Side-chain replacements in a minibinder against a sushi domain-containing protein

Target sequence: YKKYWNGILPPPKKRCPHPPDIDLAEIVRGEKAEYQEGDVVQYRCYPGYTLVGPEKITCSGEKWTPPPKCLGTGEKCGRPPTIENGDITTFSLKEYAFGSSVEYRCQHYYIIEGERKSYCYNGIWTKAPVCLGKKNIQ

Starting binder sequence: SGFSEDQRRAIERQRRKLERKAAGASPERRREAEREFDEAVRSLRSVSPEFFFPVLVDALKRILAALRQ

Predicted complex (target, then binder):
């Protein structure tokens, strides 16, 4: 069967890798296990985010056409929240753009509880972690 | 329960992304990553709705980074 397929077999369809993973978006249409030439996928941003670029991308030439981005339209944030017995790992800025983050570290002998990173969304920082000492861990 | 439909859908899609990205890891590491994802989802119950999606996305990024160590 292999020999006489040389001039008869259609060329293999060009395949694409999995579509790009887009921050704050999901594929709402066209998701498959495998992708080939001509396949289309459609993205949608999570609620509160704006799509910039095309909502649909196409598999062409073993590549996806350029994907969109999801951007927040909210206010910048001021300085991150301070925490007892810990601090952010970077120098504090007066202003942070939407989507900026800071990471916290606890002082020696304290254990971090909660989310280590805080994010700037719409002028508001997400909840900072708490640093707990040994006597507060019972 | 307690999550909106949009939130539940996002959790499901991030879990599928975890499974896809973790497919090459050992079964033990996959189970650990899944356990960490479940913990992150439990923590999301106390997060204000406006922060839900970015916290979810970052949690998965951290879990995937740990898989590559």
């Amino acid at each position: 069967y292999k020999k006489y397929w040389n001039g008869i077999l259609p060329p293999p369809k060009k395949r694409c890798p999995h579509p790009p993973d887009i921050d704050l978006a999901e594929i709402v249409r066209g998701e498959k296990a495998e992708y080939q030439e001509g396949d289309v996928v459609q993205y949608r941003c999570y609620p509160g985010y704006t799509l910039v670029g095309p909502e649909k991308i196409t598999c062409s030439g073993e590549k996806w056409t350029p994907p969109p981005k999801c951007l927040g339209t909210g206010e910048k944030c001021g300085r991150p929240p301070t925490i007892e017995n810990g601090d952010i790992t970077t120098f504090s800025l007066k202003e942070y753009a939407f989507g900026s983050s800071v990471e916290y570290r606890c002082q020696h002998y304290y254990i971090i509880e909660g989310e280590r990173k805080s994010y700037c969304y719409n002028g508001i920082w997400t909840k900072a972690p708490v640093c707990l000492g040994k006597k507060n861990i019972q | 329960s307690g999550f909106s439909e949009d939130q539940r859908r996002a959790i499901e899609r991030q879990r599928r992304k975890l499974e896809r990205k973790a497919a090459g890891a050992s079964p033990e590491r996959r189970r650990e990553a899944e356990r960490e994802f479940d913990e992150a989802v439990r923590s999301l119950r106390s997060v204000s709705p406006e922060f839900f999606f970015p916290v979810l996305v970052d949690a998965l990024k951290r879990i995937l980074a740990a898989l590559r160590q």

The target was a sushi domain-containing protein from Durocryptodira, possibly just one domain of it, and the 69-residue binder met it with two helices. Helix 1 laid a row of basic side chains along the target's acidic Asp21, Glu26 and Glu31, and also touched its His18, Tyr46 and Pro47. Helix 3 covered the target's Leu24, Tyr46, Pro47, Tyr119 and Tyr121, with salt bridges around the edge.

All structures and binding outcomes here were computed, not measured. Each design was made from, and compared with, the best one so far, called the template.

Design 1. P54R can be thought of as a predicted upgrade to binding. In helix 3, the binder's Pro54 had rested against the target's Leu24 and Tyr121. Arginine kept Leu24, traded Tyr121 for Tyr119, and added a salt bridge to the target's Asp23 and a hydrogen bond to its Gly99 backbone. The longer reach and positive tip probably helped, as may the removal of a proline from a helix. This design became the template.

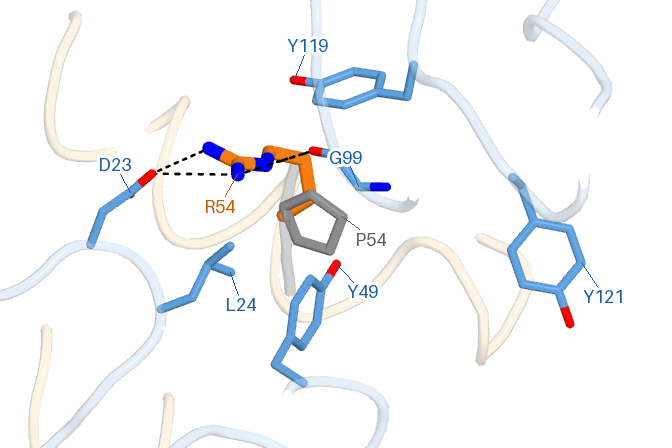
P54R beside the target's Asp23, Leu24, Gly99, Tyr119 and Tyr121, with the old side chain in gray, the new one in orange and target residues in blue. Each close-up shows one of several predicted models, with close polar atoms joined by dashes; the description keeps to bonds found in a majority of the models.

Design 2. The bottom line on F51E was poorer predicted binding. The binder's Phe51, in helix 3, had lain against the target's Tyr121 and Thr126, whereas glutamate found no lasting partner. The binder's Glu50 also lost the target's Tyr121, and its Arg54 lost Asp23 and Leu24. The cost may therefore have come from unsettling this stretch of helix, more than from losing the ring itself. Phe51 stayed.

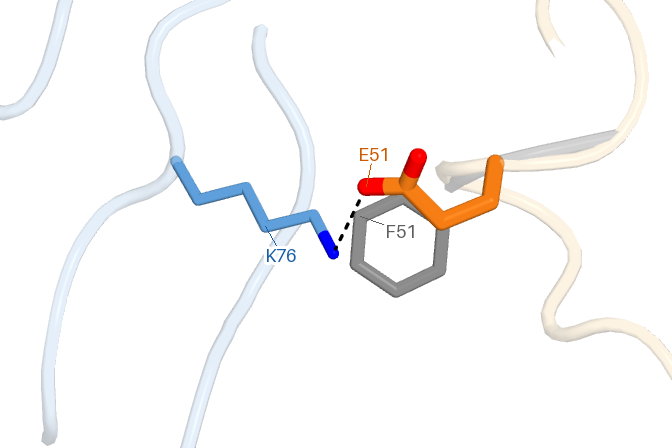
F51E near the target's Lys76, with the old binder laid onto the new pose.

Design 3. R9D, A10K and E50F together were predicted to weaken binding severely. In helix 1, the binder's Arg9 had been near the target's like-charged Arg44, and Ala10 had sat against its Tyr46; in helix 3, Glu50 had touched its Tyr121. The variant could not be placed reliably on the target, so there were no new contacts to read. A long lysine may have been hard to fit beside Tyr46, but no single replacement could be blamed, and all were dropped.

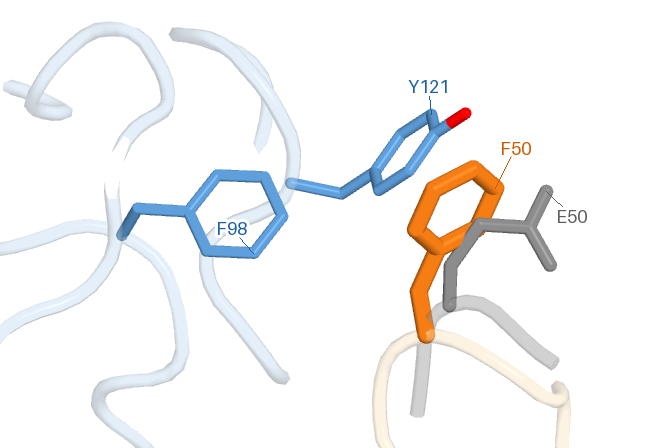
E50F with the target's Phe98 and Tyr121.

Design 4. The K17I variant's predicted affinity stayed about level with the template's. The binder's Lys17, in helix 1, had both leaned on the target's Asp21 and formed a salt bridge with it. Isoleucine kept only the nonpolar contact, and the binder's Asp58 also lost its hold on the target's Lys117. Exposed salt bridges often contribute little because water competes for both charges, which may explain the tolerance. The template was unchanged.

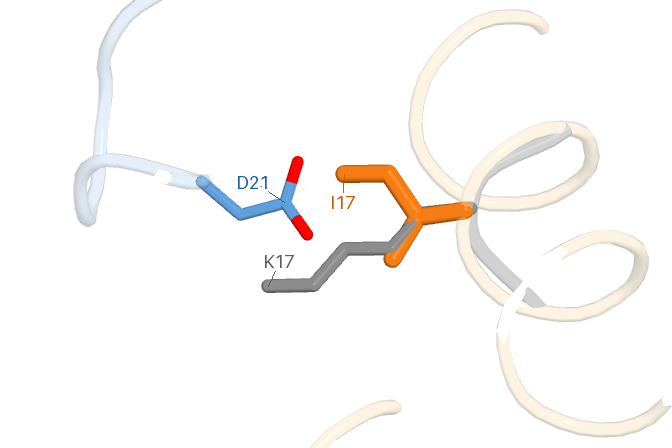
K17I beside the target's Asp21, with the old binder laid onto the new pose.

Design 5. Once Q14E, F53Y and R54V were made, the binder was predicted to grip the target far more tightly. In helix 1, Glu14 kept glutamine's hydrogen bond to the target's Tyr46 and now also pressed against that residue. In helix 3, Tyr53 retained phenylalanine's contacts with the target's Tyr46 and Pro47 and added Tyr49. Val54 gave up all of arginine's partners, including the Asp23 salt bridge, and settled against Tyr49 too. Elsewhere, the binder's Lys17 gained hydrogen bonds to the target's backbone at Ile22 and Ala25. A closer fit around the two target tyrosines was a plausible cause, although the credit could not be divided. All three replacements entered the template.

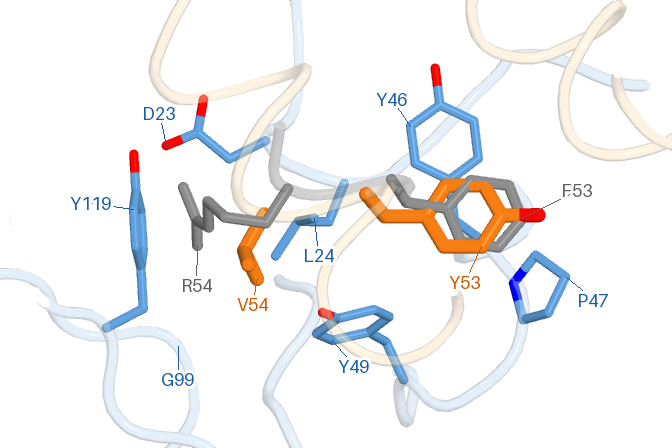
R54V and F53Y among the target's Asp23, Leu24, Tyr46, Pro47, Tyr49, Gly99 and Tyr119.

Design 6. The predicted consequence of E14R was drastically weakened binding. The binder's Glu14 had touched the target's Tyr46 and hydrogen-bonded to it, and with arginine no dependable complex emerged. Glutamine and glutamate can both accept a hydrogen bond from a tyrosine hydroxyl, whereas arginine is a bulkier donor. It also added positive charge to an already basic helix face. Either could have mattered, and Glu14 was retained.

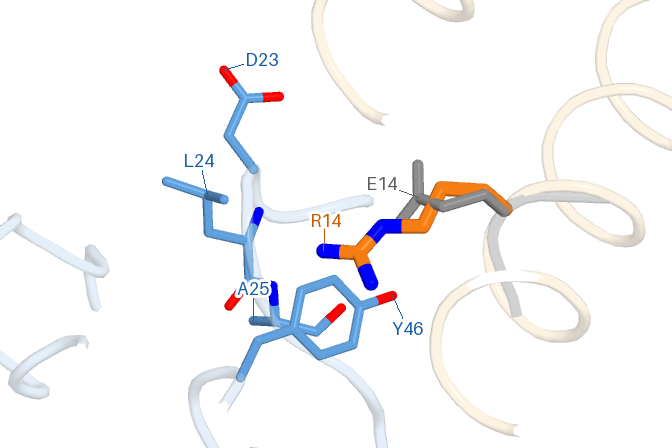
E14R near the target's Asp23, Leu24, Ala25 and Tyr46, with the variant laid onto the earlier design's pose.

Design 7. R9A amounted to a downgrade in modelled binding. Although close to the target's Arg44, the binder's Arg9 had by now been lying along the target's Glu26 and forming a salt bridge with it. Alanine reached neither, and the binder's Asp6 lost the target's Pro47, while Asp58 regained contact with Lys117. The attraction to Glu26 apparently outweighed any repulsion from Arg44, so a nearby like charge was not reason enough to remove a residue. Arg9 stayed.

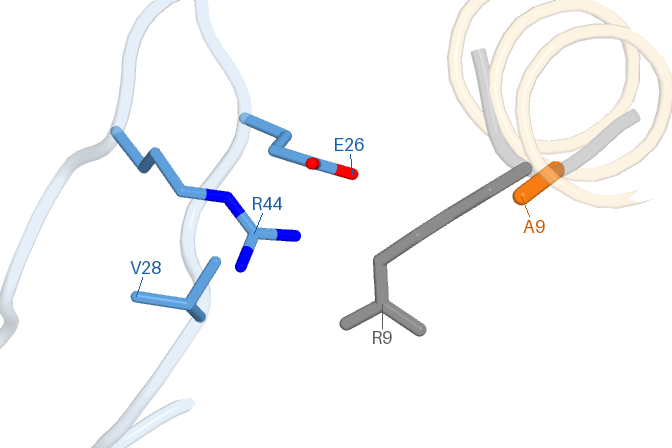
R9A with the target's Glu26, Val28 and Arg44.

Design 8. For R13K, Y53W and R62K, the verdict was poorer predicted binding. The binder's Arg13, in helix 1, had formed salt bridges with the target's Glu26 and Glu31. Lysine kept only the Glu31 bridge, though it still touched Glu26 and gained a hydrogen bond to the Ile27 backbone. Trp53 met the same three target residues as tyrosine, so its extra bulk found no new partner. At the helix 3 position where Arg62 had only grazed the target's Lys117, lysine placed a like charge close by. The binder's Lys17 also lost its bond to the target's Ile22. Several small costs may have added up, and the set was discarded.

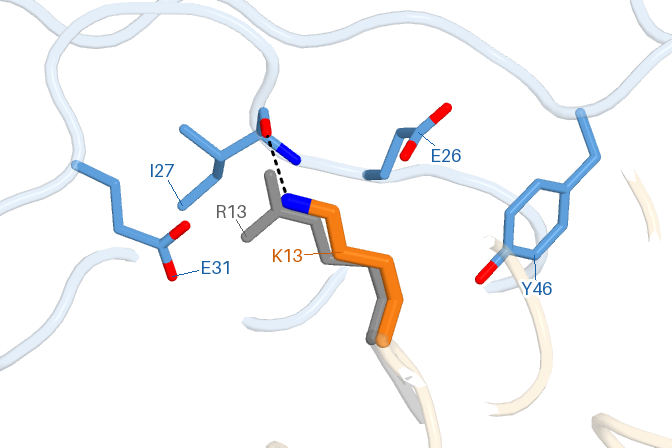
R13K with the target's Glu26, Ile27, Glu31 and Tyr46.

Design 9. The best guess from the prediction was that E50D, F51Y and V55Y, all in helix 3, left binding essentially unchanged. Asp50 just brushed the target's Tyr49, where glutamate had had no steady partner. Tyr51 lost phenylalanine's contact with the target's Tyr121, and neither valine nor tyrosine at 55 engaged the target consistently. The binder's Asp58 shifted from the target's Tyr119 to Thr126, and its Lys21 stopped leaning on Asp21. The three positions seemed peripheral, and none of the replacements was kept.

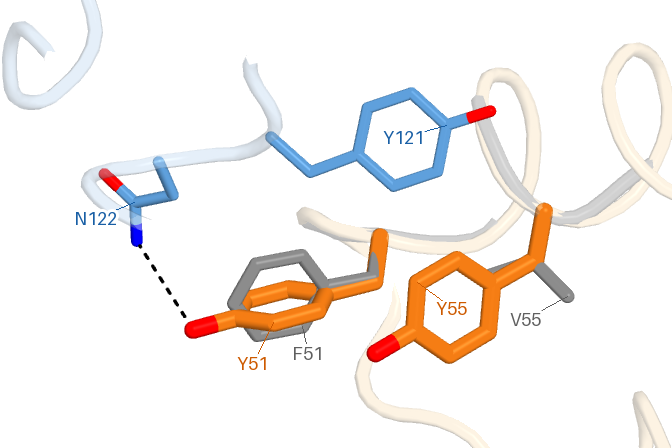
F51Y and V55Y near the target's Tyr121 and Asn122, with the old binder laid onto the new pose.

Design 10. The R13Y variant's computed affinity rose above the template's. Tyrosine surrendered both of arginine's salt bridges, to the target's Glu26 and Glu31, but stayed against Glu26, added contact with Ile27 and hydrogen-bonded to the Ile27 backbone. The binder's Lys17 lost its two bonds to the target backbone. Lysine at 13 had also reached the Ile27 backbone, so the likelier advantage was the broad, rigid ring covering the strand. Tyr13 joined the template.

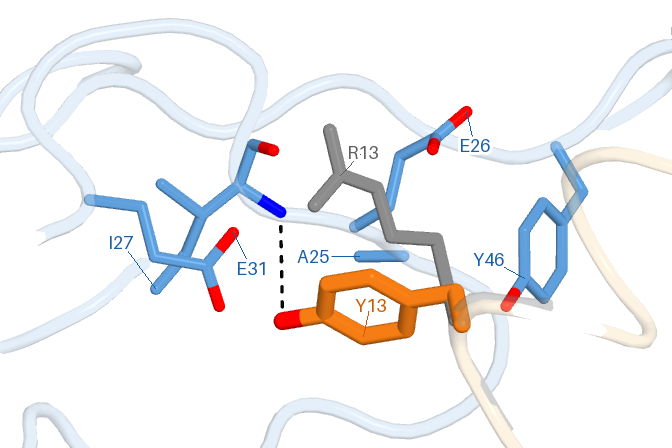
R13Y with the target's Ala25, Glu26, Ile27, Glu31 and Tyr46.

Design 11. With E19R in place, the binder was expected to hold the target about as tightly as the template did. Neither side chain at this helix 1 position made a steady target contact, which probably explains why reversing the charge mattered so little. The binder's Val54 lost a contact with the target's Gly99 at no evident cost. Glu19 stayed.

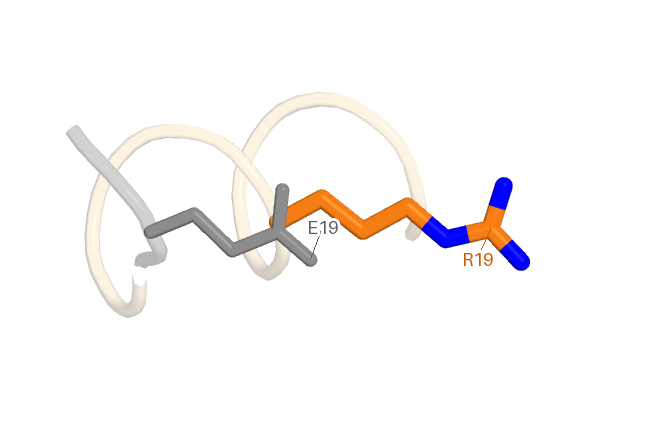
E19R, with no target residue close enough to be drawn.

Design 12. The computed consequence of K17I, E50Q and V55I was preserved binding. Ile17 touched the target's Asp21 as lysine had, and Ile55 touched its Tyr119 as valine did in the current template. Gln50 only skimmed the target's Tyr49, Tyr121 and Asn122, where glutamate had rested on Tyr121. These largely equivalent contacts offered no apparent gain, and the template stood.

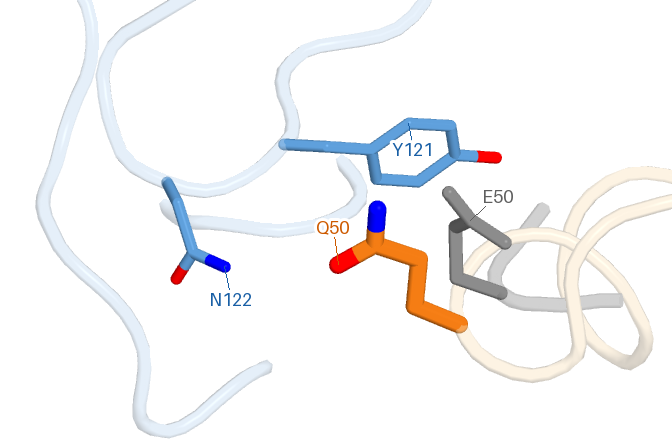
E50Q beside the target's Tyr121 and Asn122.

Design 13. A10I, R20N and E50V together counted as a predicted downgrade to binding. Ile10 added the target's Pro47 to alanine's contact with Tyr46, and Val50 kept glutamate's contact with Tyr121. In helix 1, the binder's Arg20 had lain against the target's His18, hydrogen-bonded to it and formed a salt bridge with Asp21; the shorter, neutral asparagine did none of this. The binder's Arg9 also fitted less closely against the target's Glu26. Losing Arg20 was the most plausible cause, though it was not tested alone. Nothing was carried forward.

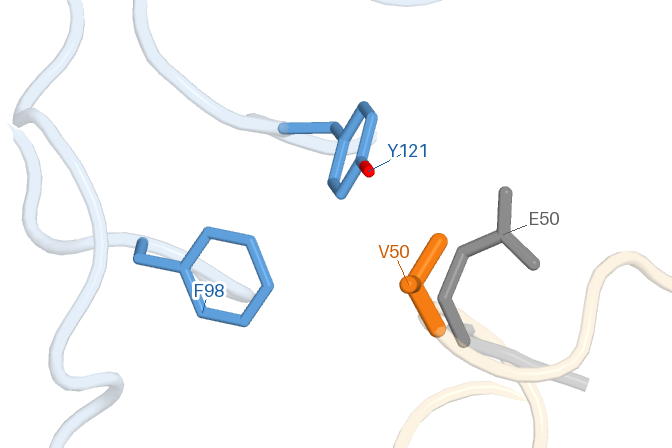
E50V with the target's Phe98 and Tyr121.

Design 14. The upshot of E14K, R20I and K21A, all in helix 1, was poorer modelled binding. Lys14 still touched the target's Tyr46 but exchanged the hydrogen bond to it for an Asp21 salt bridge and a bond to the Ile22 backbone. Ile20 touched the target's His18 without arginine's polar interactions, and Ala21 lost lysine's bridge to Asp21. The binder's Lys17 gained a bridge to the target's Glu31, but Arg9 left Glu26 and Arg44. The new pairings apparently did not repay the losses. The result was consistent with the earlier setbacks at positions 14 and 20 without separating them, and the set was dropped.

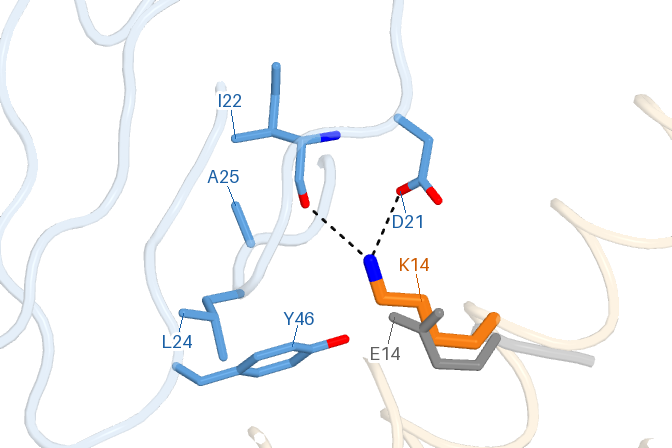
E14K with the target's Asp21, Ile22, Leu24, Ala25 and Tyr46.

Design 15. A25L was predicted to leave binding about where it was. This binder position lay in a loop, and neither alanine nor leucine made lasting contact with the target, so the added nonpolar surface presumably had nothing there to cover. The binder's Val54 again lost the target's Gly99. Ala25 was retained.

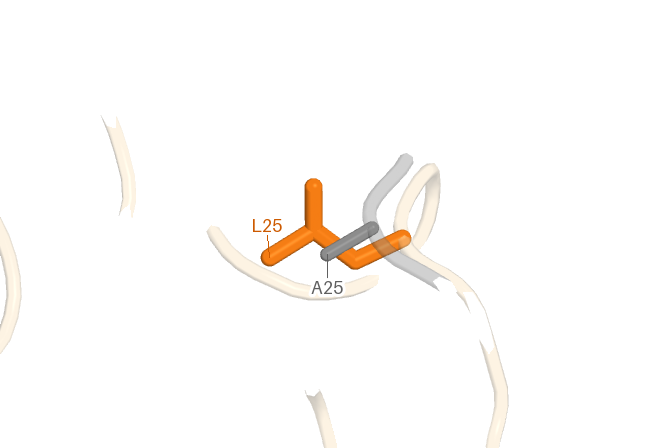
A25L, with the old binder laid onto the new pose and no target residue close enough to be drawn.

Design 16. The variant carrying E50D, F51E and D58N stayed roughly level with the template in predicted affinity. Asp50 only grazed the target's Tyr49 and Tyr121, while Glu51 kept phenylalanine's contact with Tyr121 but not Thr126. Asn58, also in helix 3, gave up aspartate's salt bridge to the target's Lys117 and lay against Tyr119. The binder's Val54 lost the target's Tyr49, Gly99 and Tyr119. The contacts did not explain why so many losses cost so little. F51E had been unfavorable in design 2, so its effect seemed to depend on the surrounding sequence. The template was unchanged.

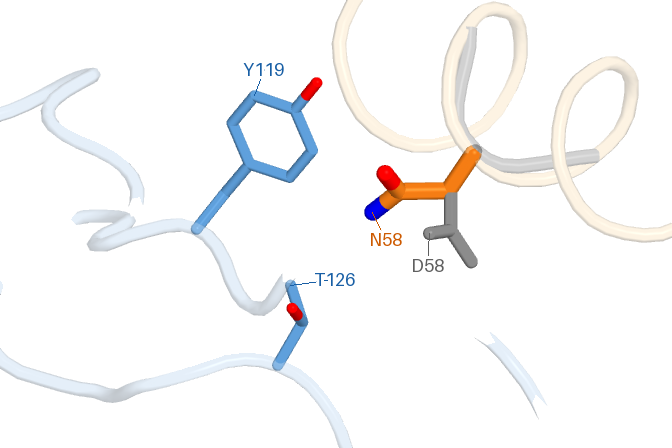
D58N near the target's Tyr119 and Thr126, with the old binder laid onto the new pose.

Design 17. Once K17I was made alone on this template, the modelled grip was about as tight as before. Lysine and isoleucine both simply rested against the target's Asp21. As in designs 4 and 12, the position appeared not to need a charge, but gained nothing from losing it. Lys17 stayed.

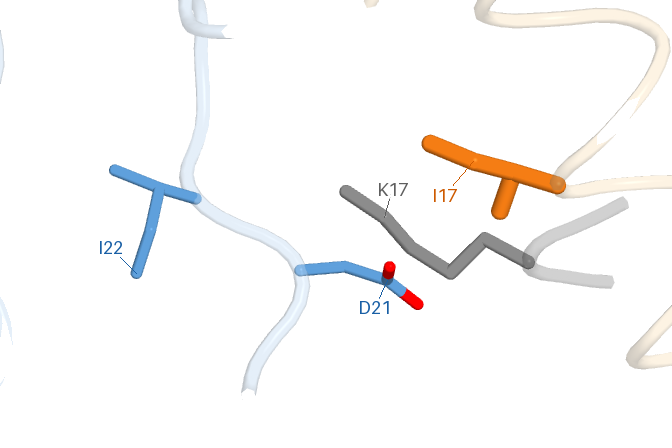
K17I beside the target's Asp21 and Ile22.

The best binder overall was design 10, which differed from the start by R13Y, Q14E, F53Y and P54V. It had a confidently modelled interface and far better predicted binding than the starting binder.

Final binder sequence: SGFSEDQRRAIEYERRKLERKAAGASPERRREAEREFDEAVRSLRSVSPEFFYVVLVDALKRILAALRQ

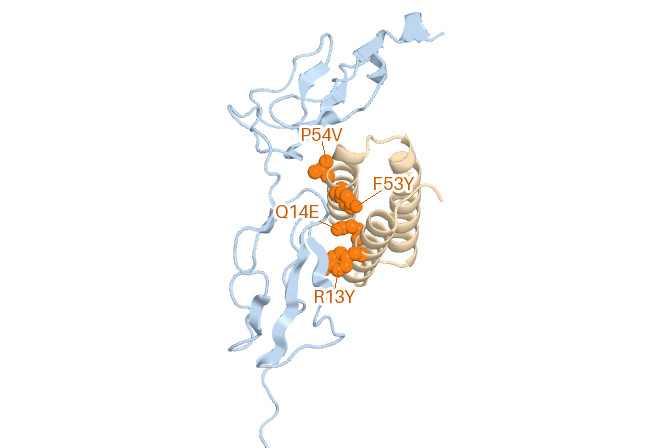
The whole final complex, with the target in pale blue, the binder in pale orange and the side chains that differ from the start as orange spheres.

On helix 1, the predictions favored a tyrosine at binder position 13 to cover the target's Glu26 and Ile27, and a hydrogen-bond acceptor such as glutamate at 14 to meet its Tyr46. They also favored arginine at 9 for the target's Glu26 and, less certainly, at 20 for its His18 and Asp21. On helix 3, they favored Tyr53 and a compact Val54 against the target's Tyr46, Pro47 and Tyr49 patch, although those two arrived together with Glu14 and were never isolated.

The predictions argued against a basic residue at binder position 14, against trimming Arg9 or Arg20, and tentatively against larger side chains at 10. Phenylalanine remained a safe choice at 51, where glutamate was tolerated in only one of two settings. Binder positions 17, 19, 25, 50, 55 and 58 accepted at least some replacements with little predicted change. Overall, the predictions favored close packing on the target's tyrosines and its Glu26–Ile27 strand, supported by a few well-placed charges, over simply collecting salt bridges.